Substitutions in a minibinder against a PTS EIIA domain

The binder covers a surface where aromatic and aliphatic side chains lie among polar ones. One side is formed by a short helix and its flanking loops, and the other by strands and an adjoining loop. This surface belongs to a PTS EIIA type-1 domain-containing protein from unclassified Bacillota. Every structure and binding outcome here is a computed prediction, and none comes from an experiment.

Target sequence: MHDDTSKTQILTSPVTGRAAGLGETPDTYFASGLMGSGAVLFPQEGRLLAPCDAVVNFVFPKKYALGLRTREGLEVVLQVGIGSNQMDSRCFQPLVDCGCQVRQGQELLRFDLEAMQQAGILTATPLVVNRSPQQVHPLALGNLEAGSALLEVTL

Starting binder, 86 residues: MKKEEVKEKLKELIEKGKENFKNIKKVDSEKVAEKAVKKLEGVDGEKISKKFEEAMGDKIFKLIFMSGKVLEEKILKLFDIFKKEF

The predicted pose of the binder on its target:
């Protein structure tokens, strides 16, 4: 599968829901790859788990997105929804702050999926990393449980 | 006029990024902002300012986090996509 001289890192699905190629993101900035390579998740539950061991580098003021940095220098952005800056900030309840160390599978954020859907906010949740598309390989697509293997990233 | 406001806001975001992320300290924010706003020639400045204020700050911050030495290139591509919204 991968070269013995290459280092890889497995990212797990941050949500229970459907995983798809990043091009299915209903946001041109993500779908084009401008924001990085990765996948889009369509959550069925309002819990966001860490896809990897990392330090939290930022949490947006409106709490719908956060950035992680792994020890290996991989930068990861997770964004819950498209247009989520329109939601009441109480919709997004972070369990972590900037500077926290997190472990793969650790709960980062709870979000009110039903409230987003009722407000007409798309719940698509891109997960992107600072690597080229050739360095990012989906391990699974379709319906996934949070914590299952999602992407293999060549570092 | 309104394009100048976008230019100044973009410069401010880049300069804030320099305070928080070492990998972009050499970025010339004036040069990047001038080039980015130039991509919007022919677009109504009021429309630009309105759409920029709605969501572009968050997108630029994410790019600053992700980009390092390629920040100028990424911001220019961001504005290429942004122009298509008009």
């Amino acid at each position: 599968m991968h070269d013995d001289t290459s280092k890889t890192q497995i990212l797990t699905s941050p949500v229970t829901g459907r995983a798809a190629g990043l091009g299915e993101t209903p946001d041109t900035y993500f779908a084009s790859g401008l924001m990085g390579s990765g996948a889009v998740l369509f959550p069925q539950e309002g819990r966001l788990l860490a896809p990897c061991d990392a330090v939290v580098n930022f949490v947006f003021p409106k709490k719908y997105a956060l950035g992680l940095r792994t020890r290996e220098g991989l930068e990861v952005v997770l964004q819950v929804g498209i247009g989520s800056n329109q939601m009441d900030s109480r919709c997004f309840q972070p369990l972590v702050d900037c500077g926290c160390q997190v472990r793969q599978g650790q709960e980062l954020l709870r979000f009110d999926l039903e409230a987003m859907q009722q407000a007409g906010i798309l719940t698509a949740t891109p997960l992107v990393v600072n690597r080229s598309p050739q360095q990012v390989h989906p391990l699974a697509l379709g319906n996934l449980e949070a914590g299952s293997a999602l992407l293999e990233v060549t570092l | 006029m309104k394009k100048e406001e976008v230019k100044e806001k973009l410069k401010e975001l880049i300069e804030k990024g320099k305070e928080n992320f070492k990998n972009i300290k050499k970025v010339d924010s004036e040069k990047v902002a001038e080039k980015a706003v130039k991509k919007l020639e022919g677009v109504d400045g009021e429309k630009i300012s309105k759409k920029f204020e709605e969501a572009m700050g968050d997108k630029i911050f994410k790019l600053i986090f992700m980009s390092g030495k390629v920040l100028e290139e990424k911001i220019l591509k961001l504005f290429d996509i942004f122009k298509k919204e008009f």

The binder meets the target mainly through its fourth and fifth helices. Helix 4 reaches from target Y29 and M35 across to F58, F60 and the strands, while helix 5 lies along target Y29 and L34. Each round makes one substitution in the incumbent, the best design so far, and is compared with it.

Round 1. With N20K, in binder helix 1, predicted affinity increases. The asparagine has no lasting contact with the target, whereas the longer lysine just grazes target N57, F58 and C98. Its extra reach may help at the rim of the interface, although such light contact is thin evidence for a mechanism. The N20K design becomes the incumbent.

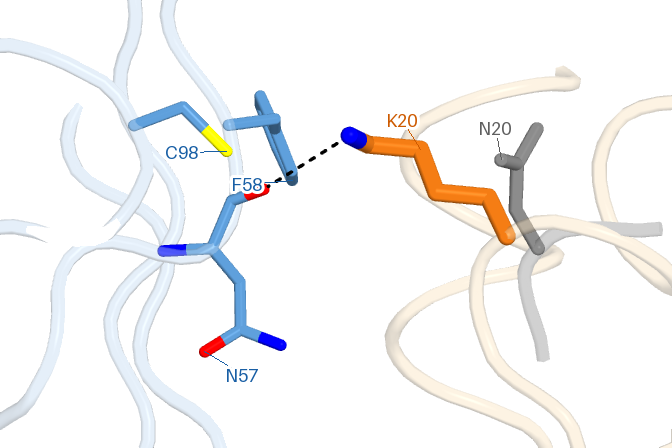
N20K is shown with the old side chain in gray, the new one in orange, and target residues N57, F58 and C98 in blue. In every panel, a dashed line is a polar contact in that particular model; some don't hold up in repeat predictions, and the text doesn't count them.

Round 2. F82N, in helix 5, sends computed binding sharply down. The phenylalanine only brushes target Y29, yet with asparagine the binder has no reliable placement on the target. So faint a contact does not explain the loss. The ring might support the binder's own packing, which a small polar amide would do poorly. F82 stays.

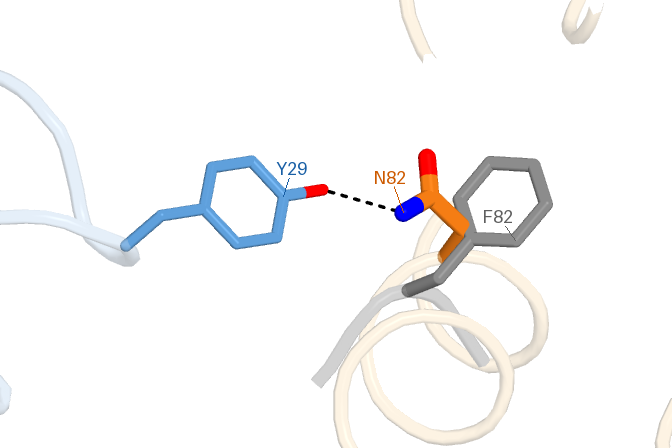
Binder substitution F82N is shown with target Y29.

Round 3. The substitution M66F, in helix 4, greatly decreases predicted affinity. Methionine rests against target E75, V77, V128, V129 and N130, while the phenylalanine variant yields no trustworthy complex. Both side chains are hydrophobic, so shape is the likely issue: methionine can bend to follow a surface that a broad, rigid ring may not fit. The incumbent keeps M66.

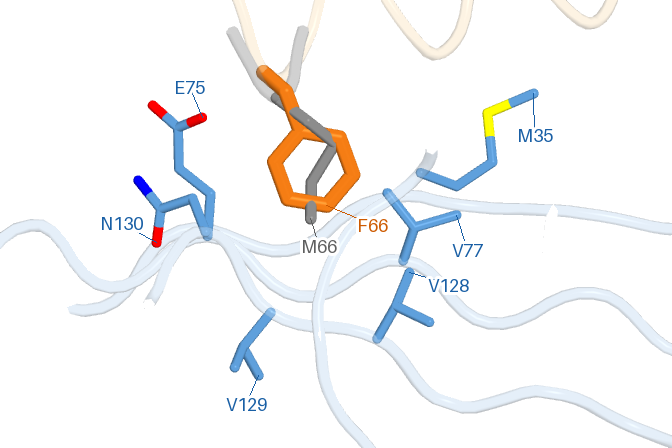
M66F is shown among target M35, E75, V77, V128, V129 and N130.

Round 4. Computed binding goes far down with F65R, one position earlier in helix 4. The phenylalanine lies against target strand residues N57, F58, G67, E75 and V77, and the arginine variant cannot be placed with confidence. Because glycine has no side chain, G67 plausibly leaves room for a flat, nonpolar ring. Arginine would bring a charge that is costly to bury, and nearby target E75 apparently does not compensate. F65 is retained.

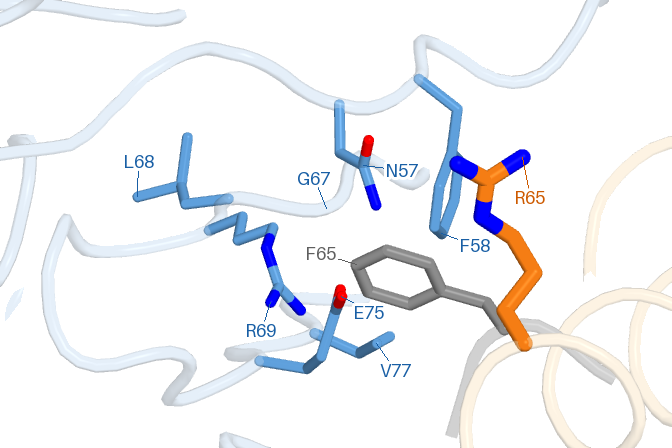
F65R is shown with target N57, F58, G67, E75, V77 and their neighbors.

Round 5. For K74I, in helix 5, predicted affinity decreases steeply. The lysine leans on target L34, and in the starting model it also hydrogen bonds to that residue's backbone. With isoleucine, no dependable binding arrangement emerges. A leucine neighbor might seem to invite a hydrophobic partner, but isoleucine is shorter and has no amino group to offer the backbone, which may account for the loss. K74 remains.

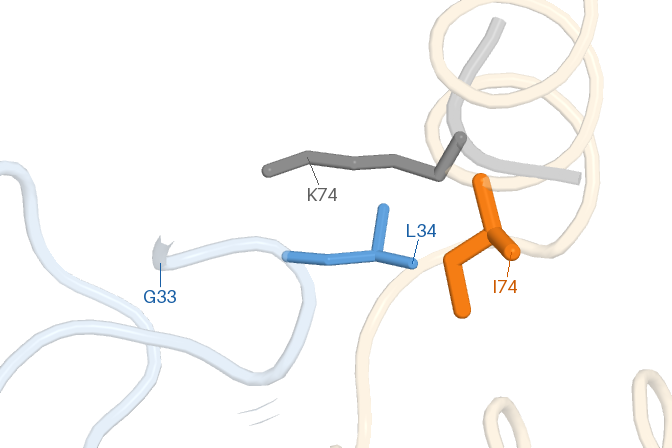
K74I is shown beside target G33 and L34.

Round 6. F65H, in helix 4, brings a large decrease in predicted affinity. Histidine keeps contact with target F58 and makes a backbone hydrogen bond with N57, but gives up the phenylalanine's packing on G67, E75 and V77. Elsewhere, binder F21 leaves target F58, binder L63 leaves L34, and binder K62 trades F60 for M35. Together with F65R, this suggests that the site needs broad nonpolar coverage, which a smaller, polar ring cannot supply even with a new hydrogen bond. The substitution is dropped.

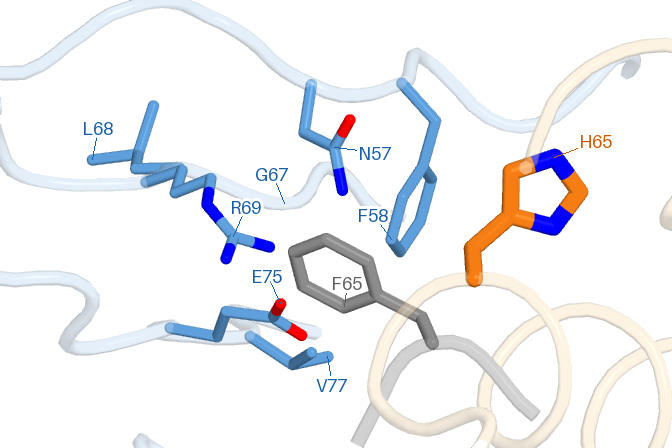
F65H is shown against target N57, F58, G67, E75, V77 and nearby residues.

Round 7. After K77R, in helix 5, computed binding is essentially unchanged. Lysine and arginine both rest on target L34. Each has a long aliphatic stem and a positive tip, so they probably serve this contact equally well. The incumbent keeps its lysine.

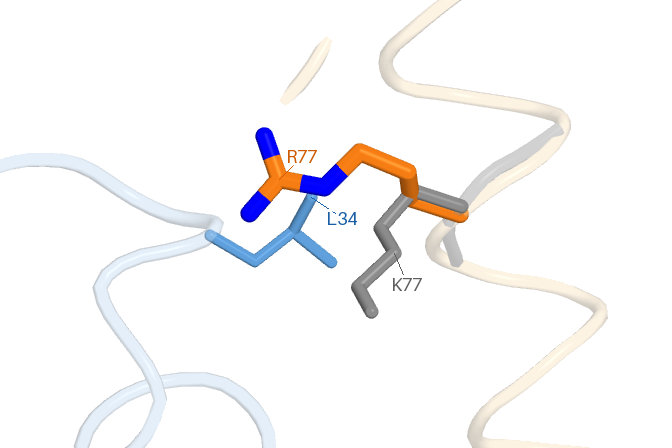
Binder substitution K77R is shown next to target L34.

Round 8. Predicted affinity decreases markedly with D58F, in helix 4. The aspartate sits against target F60 and hydrogen bonds to Y64. Phenylalanine touches both rings but cannot make that bond, and binder K62 picks up a contact with target M35. The likely lesson is that aromatic neighbors do not always call for another aromatic: a compact acceptor for the tyrosine hydroxyl seems more valuable here. D58 is kept.

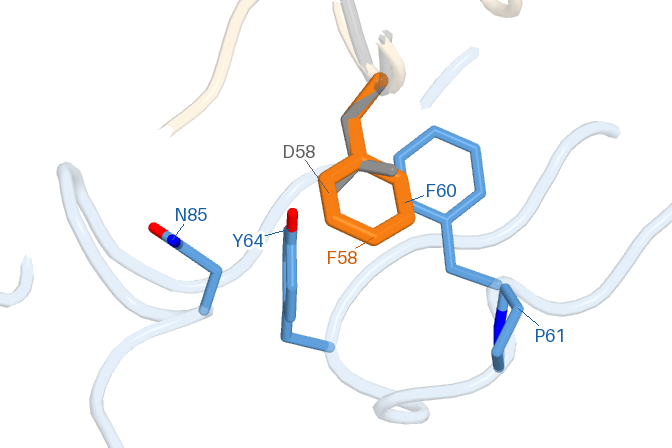
D58F is shown with target F60, P61, Y64 and N85.

Round 9. Under K62E, also in helix 4, computed binding goes down. The lysine lies along target F60 and V77 and hydrogen bonds to Q79. Glutamate retains only the F60 contact, and the binder settles in a different position. A shorter side chain of opposite charge probably cannot reproduce the lysine's reach and hydrogen bond donation, though the shift makes the cause hard to isolate. K62 stays.

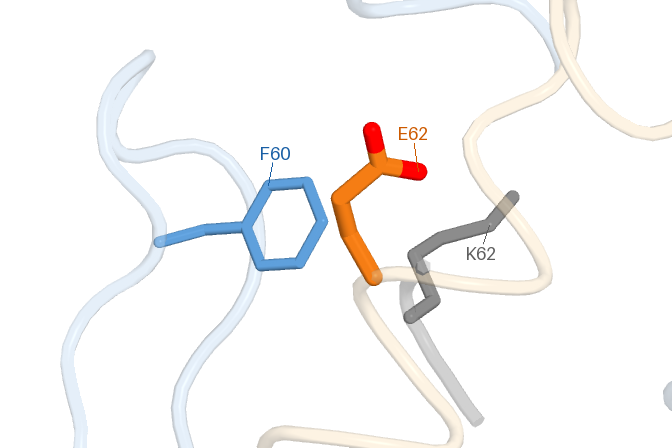
K62E is shown near target F60, with the old binder laid onto the new pose.

Round 10. With K25E, in a binder loop, computed binding goes up. Neither the lysine nor the glutamate holds a steady contact with the target, so contacts do not explain the gain. The charge reversal could alter the loop's conformation or the overall electrostatics, but that is conjecture. The design carrying both N20K and K25E becomes the incumbent.

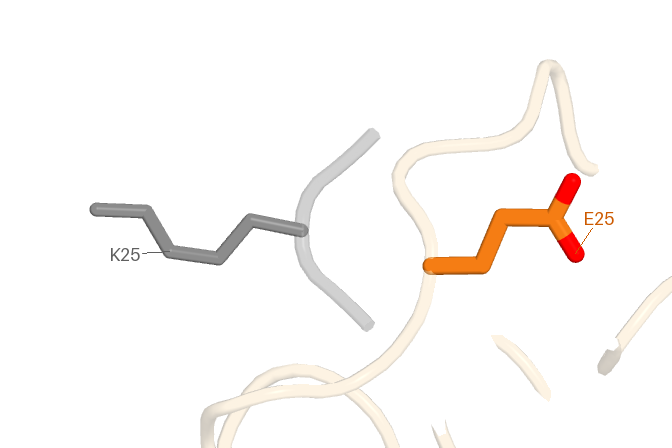
K25E is shown with the old binder laid onto the new pose and no target residue close enough to draw.

Round 11. E54S, in helix 3, leaves predicted affinity about where it is. Glutamate and serine both make a backbone hydrogen bond with target N85. A main-chain interaction can survive a change of side chain, which probably explains the tolerance. The incumbent continues with E54.

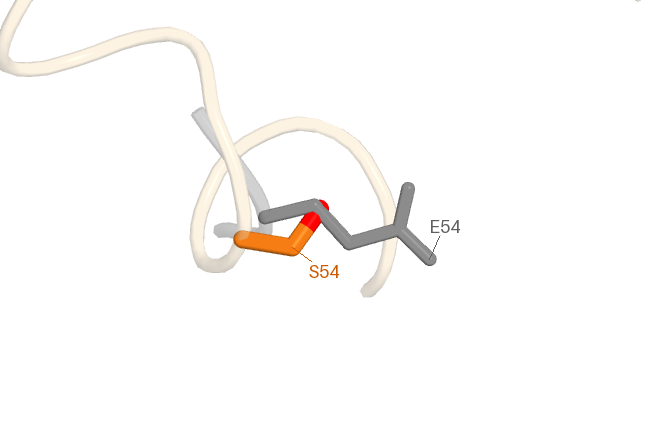
E54S is shown with no target residue near enough to be drawn.

Round 12. The substitution F61L, in helix 4, decreases predicted affinity. Phenylalanine spans target F58 and F60, whereas leucine reaches only F60, and binder K62 also loses its contact with target F30. Leucine preserves the nonpolar character but appears too small to bridge the two rings. F61 is retained.

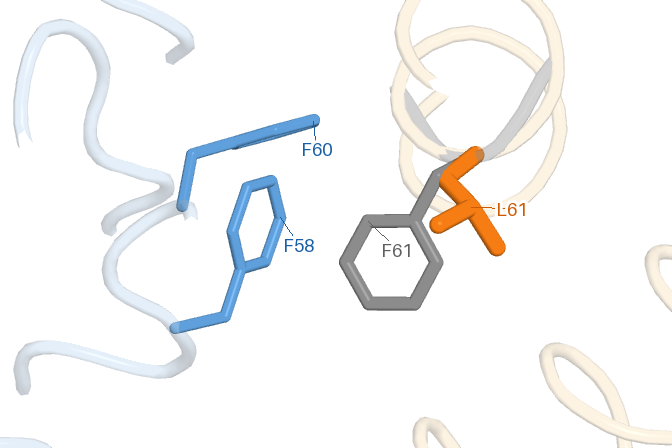
F61L is shown with target F58 and F60.

Round 13. Computed binding goes down heavily with L78N, in helix 5. The leucine nestles against target Y29 and L34, and the asparagine variant has no convincing bound arrangement. The two side chains are similar in size, which points to polarity: an amide on this greasy patch would shed water with little in return. L78 remains.

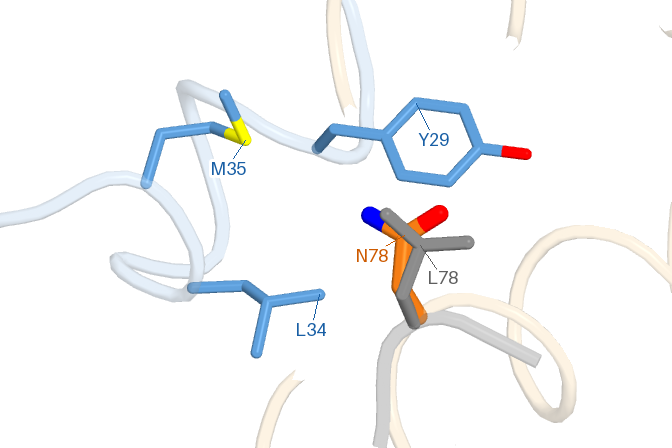
L78N is shown beside target Y29, L34 and M35.

Round 14. M66E, in helix 4, causes a steep decrease in predicted affinity. The methionine's fit against target E75, V77 and V128 through N130 gives way to a complex too uncertain to interpret. Glutamate would put a negative charge beside valines and the acidic E75. Taken with M66F, this suggests the site wants a side chain that is both nonpolar and flexible. The incumbent keeps methionine.

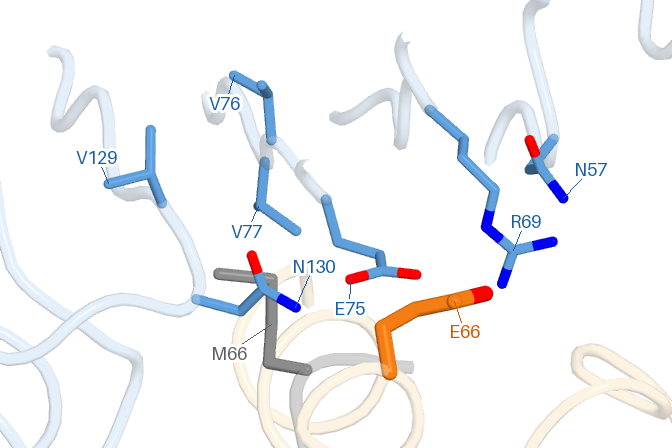
M66E is shown near target E75, V77, V129 and N130, with the variant laid onto the earlier design's pose.

Round 15. With I81K, in helix 5, computed binding goes far down. Isoleucine contacts target T28, Y29 and L34, while lysine keeps T28 and Y29 but loses L34. Binder K62 also exchanges target F30 for M35. A branched hydrocarbon probably fills this corner better than a slender chain with a charged tip. I81 stays.

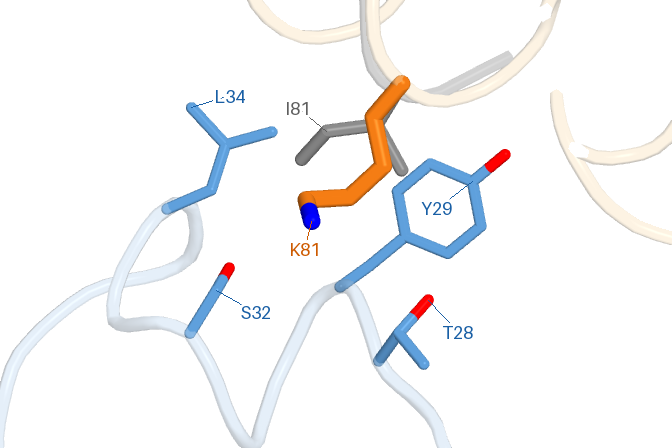
I81K is shown among target T28, Y29, S32 and L34.

The best design overall is the incumbent from round 10, carrying N20K and K25E. Its predicted affinity is far higher than that of the starting design, and its interface is modelled with confidence.

Final binder: MKKEEVKEKLKELIEKGKEKFKNIEKVDSEKVAEKAVKKLEGVDGEKISKKFEEAMGDKIFKLIFMSGKVLEEKILKLFDIFKKEF

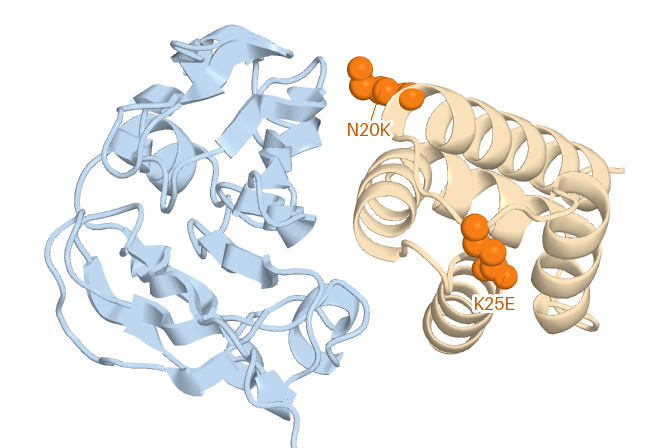
The final complex is shown with the target in pale blue, the binder in pale orange, and the side chains changed by N20K and K25E as orange spheres.

The predictions favor a binder that covers both sides of this surface with closely fitted nonpolar groups. On the strand side, they favor phenylalanine at binder 61 to span target F58 and F60, phenylalanine at 65 over G67 and V77, and flexible methionine at 66. Against target Y29 and L34, they favor aliphatic L78 and I81, with F82 alongside. The preferred polar partners are binder D58 for target Y64, K62 for Q79, and K74 for the L34 backbone. Binder M56, L63, E85 and K59, which forms a salt bridge with target D27, also belong to the modelled interface but remain untested.

Binder positions 54 and 77 tolerate the replacements tried, and the predicted gains come from outside the central interface, with lysine at 20 and glutamate at 25. The predictions argue against polar or charged groups in the nonpolar sites, a rigid ring at 66, a smaller side chain at 61, and trading side-chain hydrogen bonds for hydrophobic bulk.